Tuning a nanobody against a HicA family toxin

The target is a type II toxin-antitoxin system HicA family toxin from Kineosporia.

Target sequence: MPEGPSSDAVAKVLRHHGFELVHQRGSHAKFRSSADPVRVVIVPMSRGHLKIGTFRSICRQAGLRPSDF

Starting nanobody, numbered sequentially along the chain: EVQLVESGGGLVQPGGSLRLSCAASGRTSSIISMAWFRQAPGQEREFVAGIYVRIGSTLYADSVRGRFTNSRDNSKNTLYLQMNSLRAEDTAVYYCAAGTPSGGGKIRDPKSFGYWGQGTLVTVSS

Computed backbone of the complex, before any changes:
């Protein structure tokens, strides 16, 4: 079964593209773009790699392509 | 390499308008951010406006918010800065900058940008 990147790798790339961690509730981190348009991305923060479906959902939320990661 | 060429600077009266252009060429596919900085004599470079090019998000310095508009045209290789309601304190050399992932994405920090144009002078004087 293919896996996505780690949640830490995803968080790092999100920051490169103008997202900031604004809030973490339990295992879920909320990132928000710092400028207009505002986008919100929820990342499950775990020790391992994200499931590919979760990673694809994150890409859609962020407006980024998987190749950006 | 990425090359950046600014144009559109000049002399304008207070309250006037000016449009700066920054044409990017070379390996532009690696660019994740572009920004305008300005530098008046004796001062450090100051962030003016920036854009995260993949998501289209824009930021402005507080001193220019509501007066300046950052945009890219359909070519995706040219960044524009529309400057309205110009004031004497806007007088500076304006620099275009471009960043790649290695720069870390801190768009307000000049150290995040590896590519810079030579600058275009804007003088606001009556």
């Amino acid at each position: 079964m293919p896996e996505g990147p780690s949640s830490d790798a995803v968080a790092k790339v999100l920051r490169h593209h103008g997202f900031e961690l604004v809030h973490q509730r339990g295992s879920h981190a909320k990132f928000r773009s710092s400028a207009d348009p505002v986008r919100v991305v929820i990342v499950p923060m775990s020790r391992g790699h994200l499931k590919i479906g979760t990673f694809r959902s994150i890409c859609r939320q962020a407006g980024l392509r998987p190749s950006d990661f | 390499e990425v090359q950046l060429v600014e144009s559109g600077g000049g002399l304008v009266q207070p309250g006037g308008s000016l449009r700066l252009s920054c044409a990017a060429s070379g390996r532009t596919s690696s660019i994740i951010s572009m920004a305008w900085f300005r530098q008046a004599p004796g001062q450090e470079r100051e962030f003016v406006a920036g854009i995260y090019v993949r998501i289209g998000s824009t930021l402005y310095a507080d001193s220019v918010r509501g007066r300046f508009t950052n945009s890219r045209d359909n070519s995706k290789n040219t960044l524009y800065l529309q400057m309205n309601s110009l004031r004497a304190e806007d007088t500076a050399v304006y620099y275009c900058a471009a960043g790649t992932p290695s720069g870390g994405g801190k768009i307000r920090d000049p150290k995040s940008f590896g590519y810079w144009g030579q600058g275009t002078l804007v003088t606001v004087s009556s």

All structures and binding effects described here come from computation, and none from experiment.

The first design makes the substitution S57A in the nanobody's CDR2, where the serine only grazes target residues S33, A35, D36 and P37. The change is predicted to be harmless, with no real gain either. The alanine rests against target A35, and the lost hydroxyl apparently contributed little. The starting sequence remains the working design.

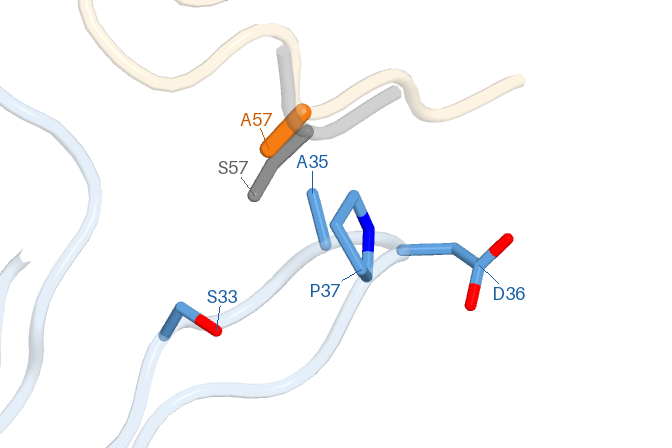
S57A near target S33, A35, D36 and P37, with the old side chain in gray, the new one in orange and target residues in blue. Dashes in these pictures mark polar contacts in a single prediction; the discussion ignores those that don't recur across predictions.

Next come Y52R and L59F, both in CDR2. The tyrosine lies against target H17 and G18, and the leucine against target A35. Predicted binding is much weaker, and the pair is dropped. No reliable bound arrangement emerges, so there are no new contacts to read. Arginine may be a poor stand-in for a flat ring, or phenylalanine may crowd A35.

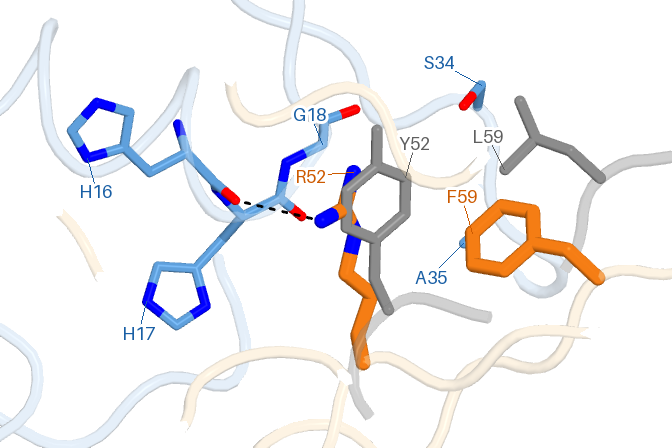
Y52R and L59F with target H16, H17, G18, S34 and A35.

Another design combines I32N in CDR1 with Y52H. The isoleucine contacts target H16 and H17, and the tyrosine covers H17 and G18. This comes out far behind in the prediction and is discarded. The complex cannot be modelled with confidence, but both replacements are more polar, and either could weaken the packing around the target's histidines.

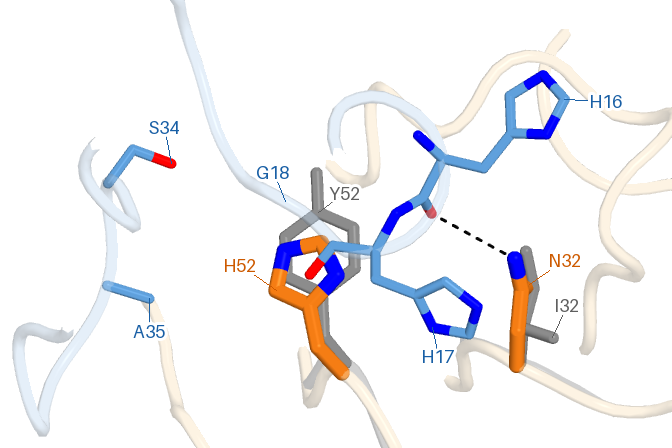
Y52H and I32N with target H16, H17, G18, S34 and A35.

S57D is then paired with G104S in CDR3. The serine sits at the edge of the target's A35 to P37 loop, while the glycine brushes target R15 and H16. Together they are predicted to be very harmful, and neither is kept. The binding mode is uncertain. One suspect is repulsion between the new aspartate and target D36, though the CDR3 loop might also need glycine's flexibility.

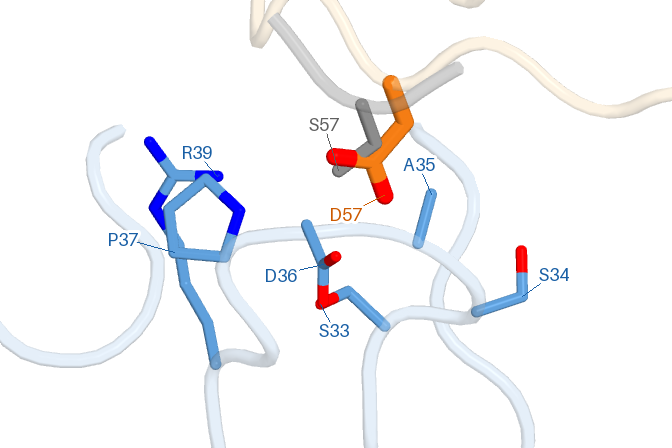
S57D beside target S33, S34, A35, D36, P37 and R39.

I32D and I55L alter the isoleucine touching target H16 and H17 and the CDR2 isoleucine touching target F19 and L64. Predicted affinity decreases sharply, so the starting sequence stays. There is no dependable structure to inspect. A carboxylate is costly to shield from water, which makes D32 a plausible culprit, but leucine's different branching cannot be cleared.

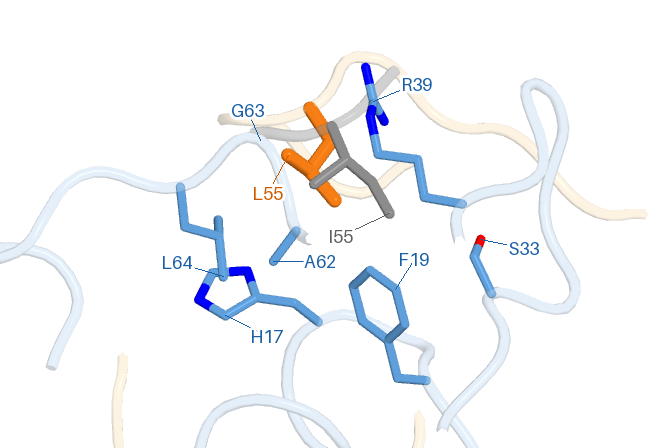
I55L among target H17, F19, S33, R39, A62, G63 and L64.

I55R, made on its own, replaces that same isoleucine against target F19 and L64. It is predicted to boost binding and becomes the working design. The arginine still contacts F19 and L64, reaches G63, and hydrogen bonds to the target's S33 and H17 backbone. Its long carbon chain seems to do the isoleucine's job while its tip finds polar partners, apparently outweighing the like charge of nearby target R39. Elsewhere, nanobody Y52 picks up target A35 and nanobody P101 meets target H16, while nanobody R54 loses touch with L64.

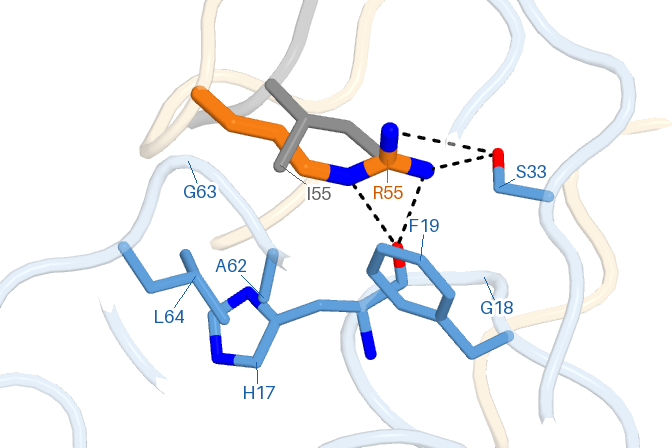
I55R with target H17, G18, F19, S33, A62, G63 and L64.

On this background, Y52H is tried with G104V. The tyrosine now spans target H17, G18 and A35, and the glycine just skims target R15. The prediction puts this design well behind, and it is set aside. No trustworthy complex is obtained. The smaller histidine may not cover the same surface, although valine could equally be restricting the CDR3 backbone.

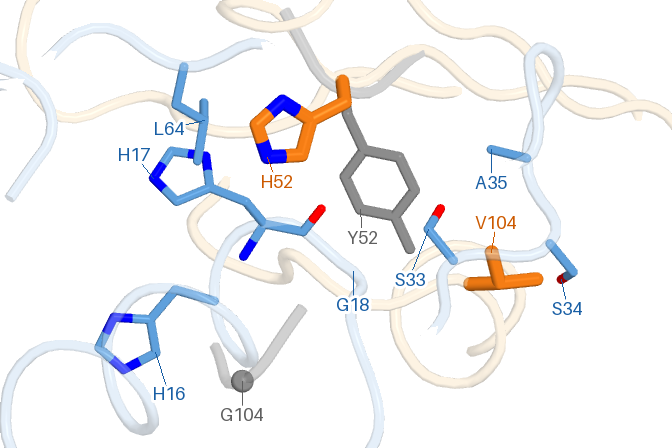
Y52H and G104V laid onto the earlier design's pose, with target H16, H17, G18, S33, S34, A35 and L64.

I32L and S57A follow. The isoleucine packs against target H16 and H17, and the serine by now leans on target A35. Predicted binding is stronger, and both substitutions join R55 in the working design. Each new residue keeps the same partners, and the backbone of nanobody P101 gains a hydrogen bond to target H16. Since S57A was neutral earlier, a better fit of leucine is a reasonable guess, but that test used a different background and I32L is not tested alone.

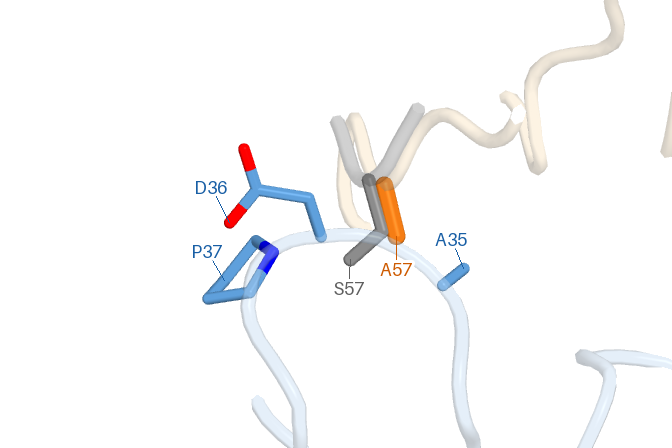
S57A next to target A35, D36 and P37.

The next design makes L32V and R55I. The leucine touches target H16 and H17, while the arginine packs against target F19 and L64 and bonds to S33 and the H17 backbone. The combination is predicted to diminish binding greatly and is not adopted. The shorter valine reaches only H17. Isoleucine retains F19 and L64 and makes a backbone hydrogen bond to target R39, but forfeits the arginine's bonds, and nanobody R54 packs less against target D68. Undoing I55R probably explains part of the drop, and losing H16 may add to it.

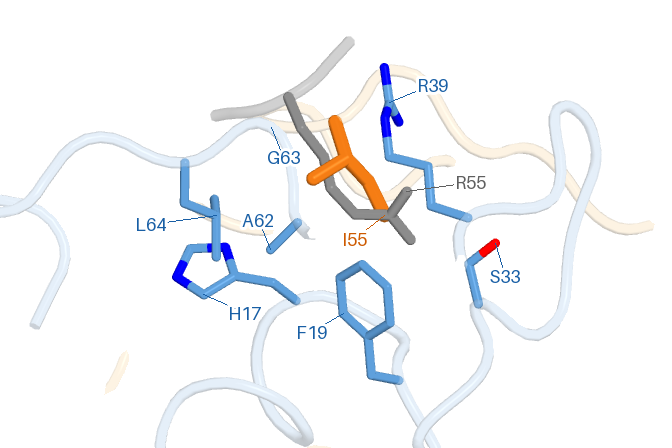
R55I among target H17, F19, S33, R39, A62, G63 and L64.

R55M and G104Y change the same hydrogen-bonding arginine and a glycine that now has no consistent target contact. Predicted affinity decreases steeply, leaving the working design as it is. Methionine lies against target H17, F19 and L64 without the arginine's hydrogen bonds, and the tyrosine hardly reaches target R15. This fits the idea that greasy contact alone is second best at position 55, though replacing the glycine may carry its own cost.

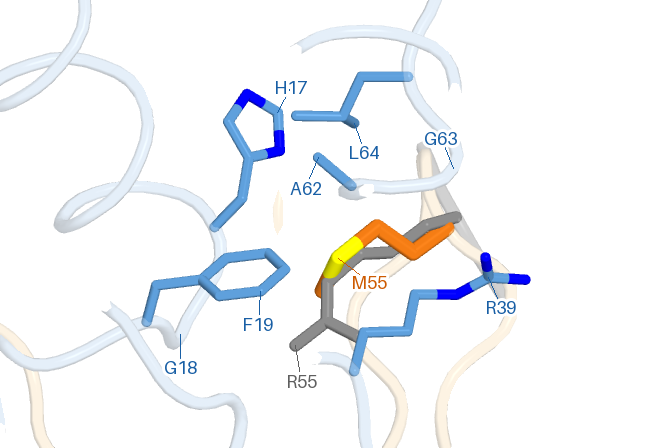
R55M with target H17, G18, F19, R39, A62, G63 and L64.

Two CDR3 substitutions come next, G105Y and S112D. The glycine makes only glancing contact with target R15, H16 and G18, and the serine has no lasting contact at all. The pair is predicted to be helpful and is carried into the working design. The tyrosine settles against R15 and H16, while the aspartate stays off the target. Nanobody L32 loses its contact with target H17, and the P101 hydrogen bond disappears. An aromatic ring suits the flat faces of arginine and histidine, so Y105 is the likelier contributor, but an indirect effect of D112 remains possible.

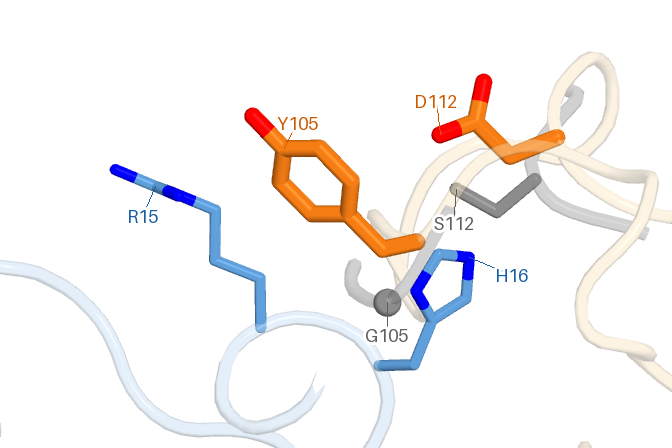
G105Y and S112D, shown with target R15 and H16.

R54L and Y105R are then combined. The CDR2 arginine contacts target H17 and forms a salt bridge with target D68, and the tyrosine rests on target R15 and H16. Binding is predicted to be far weaker, so both are dropped. The new side chains touch the same residues, and the P101 hydrogen bond returns. However, leucine cannot form the salt bridge, and R105 brings a positive charge up against target R15. Either could account for the loss.

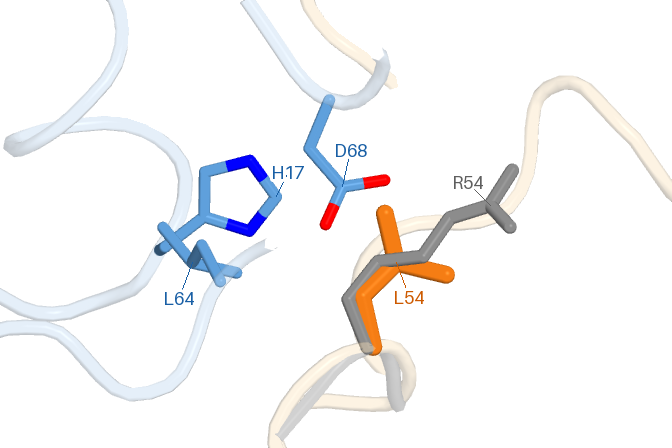
R54L with target H17, L64 and D68.

G104L and Y105D replace a glycine that grazes target H16 and the tyrosine covering target R15 and H16. This design comes out behind in the prediction and is not retained. The leucine finds no stable partner, and the aspartate contacts only R15. An opposite charge beside R15 does not appear to make up for the missing ring, although the glycine substitution clouds the comparison.

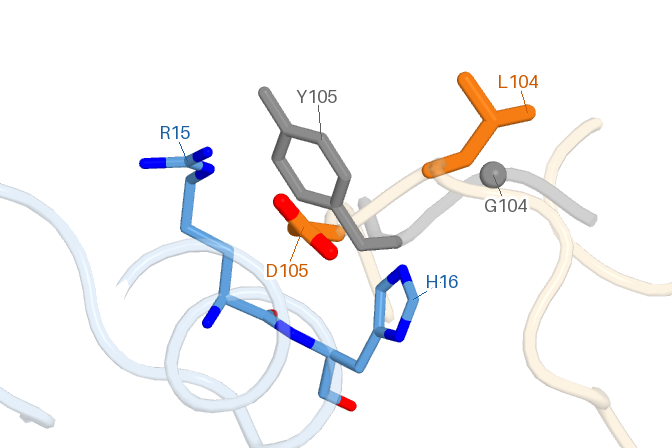
Y105D and G104L near target R15 and H16.

Y105F removes just the hydroxyl from the ring lying on target R15 and H16. Predicted affinity is essentially unchanged, and the working design keeps its tyrosine. Phenylalanine holds both contacts and adds target K12, and nanobody P101 again bonds to H16. The ring, then, seems to matter more than the hydroxyl, and the added contacts bring no evident benefit.

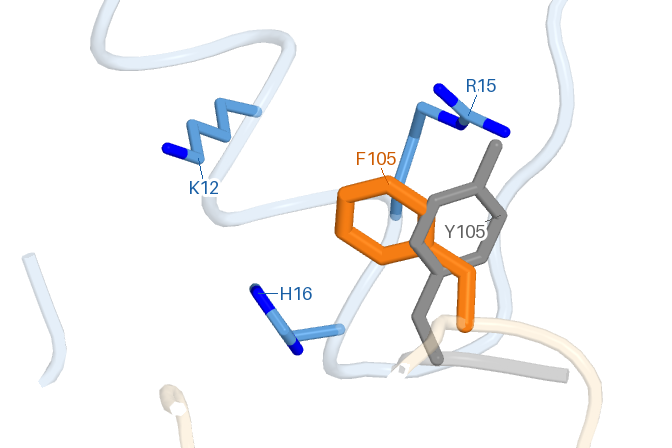
Y105F against target K12, R15 and H16.

R54M is paired with Y105D, again changing the arginine that contacts target H17 and bridges to D68, along with the tyrosine on target R15 and H16. The result is predicted to be harmful, and the working design stands. Methionine keeps H17 but loses D68, while the aspartate touches R15 and hydrogen bonds to H16. That bond presumably cannot repay the loss of the salt bridge and the ring, whose separate costs are unknown.

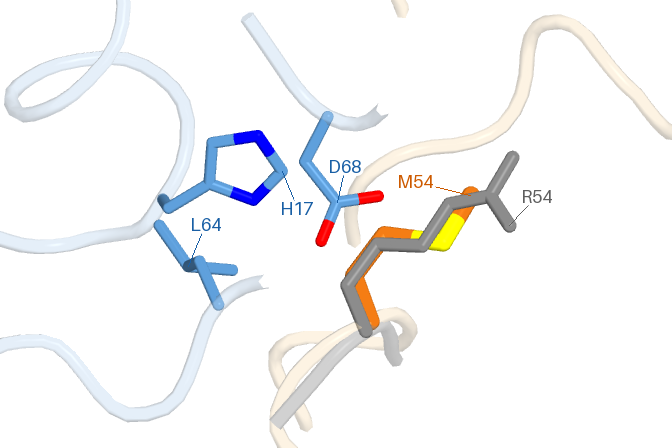
R54M with target H17, L64 and D68.

A57L and Y105D replace the alanine resting on target A35 and the tyrosine against target R15 and H16. They are predicted to diminish binding severely and are left out. No convincing bound structure is found. Because the other designs carrying D105 lost less, leucine may be too bulky beside A35, but this is an inference across different pairs.

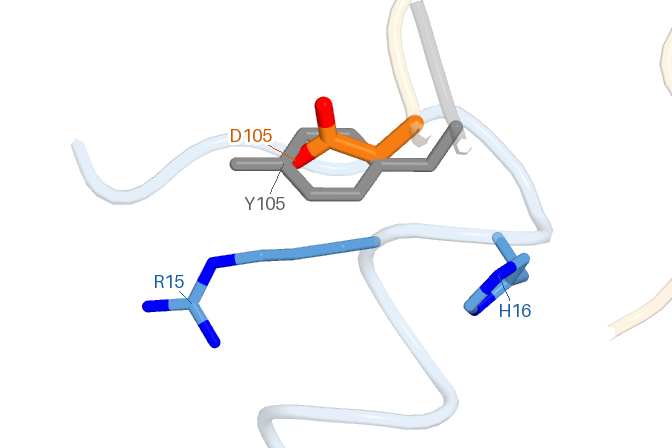
Y105D laid onto the earlier design's pose, with target R15 and H16.

The best design overall carries I32L, I55R, S57A, G105Y and S112D. Its interface is modelled with confidence, and its predicted binding is much stronger than that of the starting nanobody.

Final sequence: EVQLVESGGGLVQPGGSLRLSCAASGRTSSILSMAWFRQAPGQEREFVAGIYVRRGATLYADSVRGRFTNSRDNSKNTLYLQMNSLRAEDTAVYYCAAGTPSGGYKIRDPKDFGYWGQGTLVTVSS

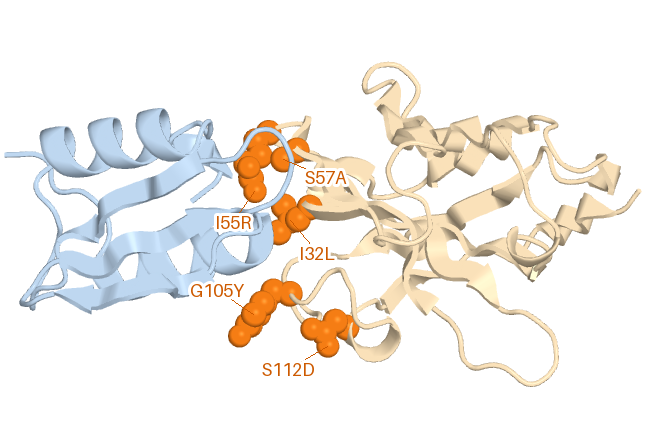
The whole final complex, with the target in pale blue, the nanobody in pale orange and the side chains that differ from the start as orange spheres.

For this target, the predictions favor an interface centered on CDR2. The clearest preference is arginine at nanobody position 55, which combines packing on target F19 and L64 with hydrogen bonds to S33 and the H17 backbone. Around it they favor keeping R54 for the salt bridge to target D68, Y52 over target H17, G18 and A35, and a small residue at 57 beside A35. Nanobody L59 also contacts A35, and T58 pairs its backbone with that of target D36. On the target's helix, they favor leucine at nanobody position 32 against H16 and an aromatic ring, tyrosine or phenylalanine, at 105 against R15 and H16.

The predictions disfavor designs with polar or shorter residues at nanobody position 32, replacements for Y52 or G104, purely hydrophobic residues at 54 or 55, aspartate or leucine at 57, and charged residues at 105. Most of those warnings come from paired substitutions, so they are less certain for any single position.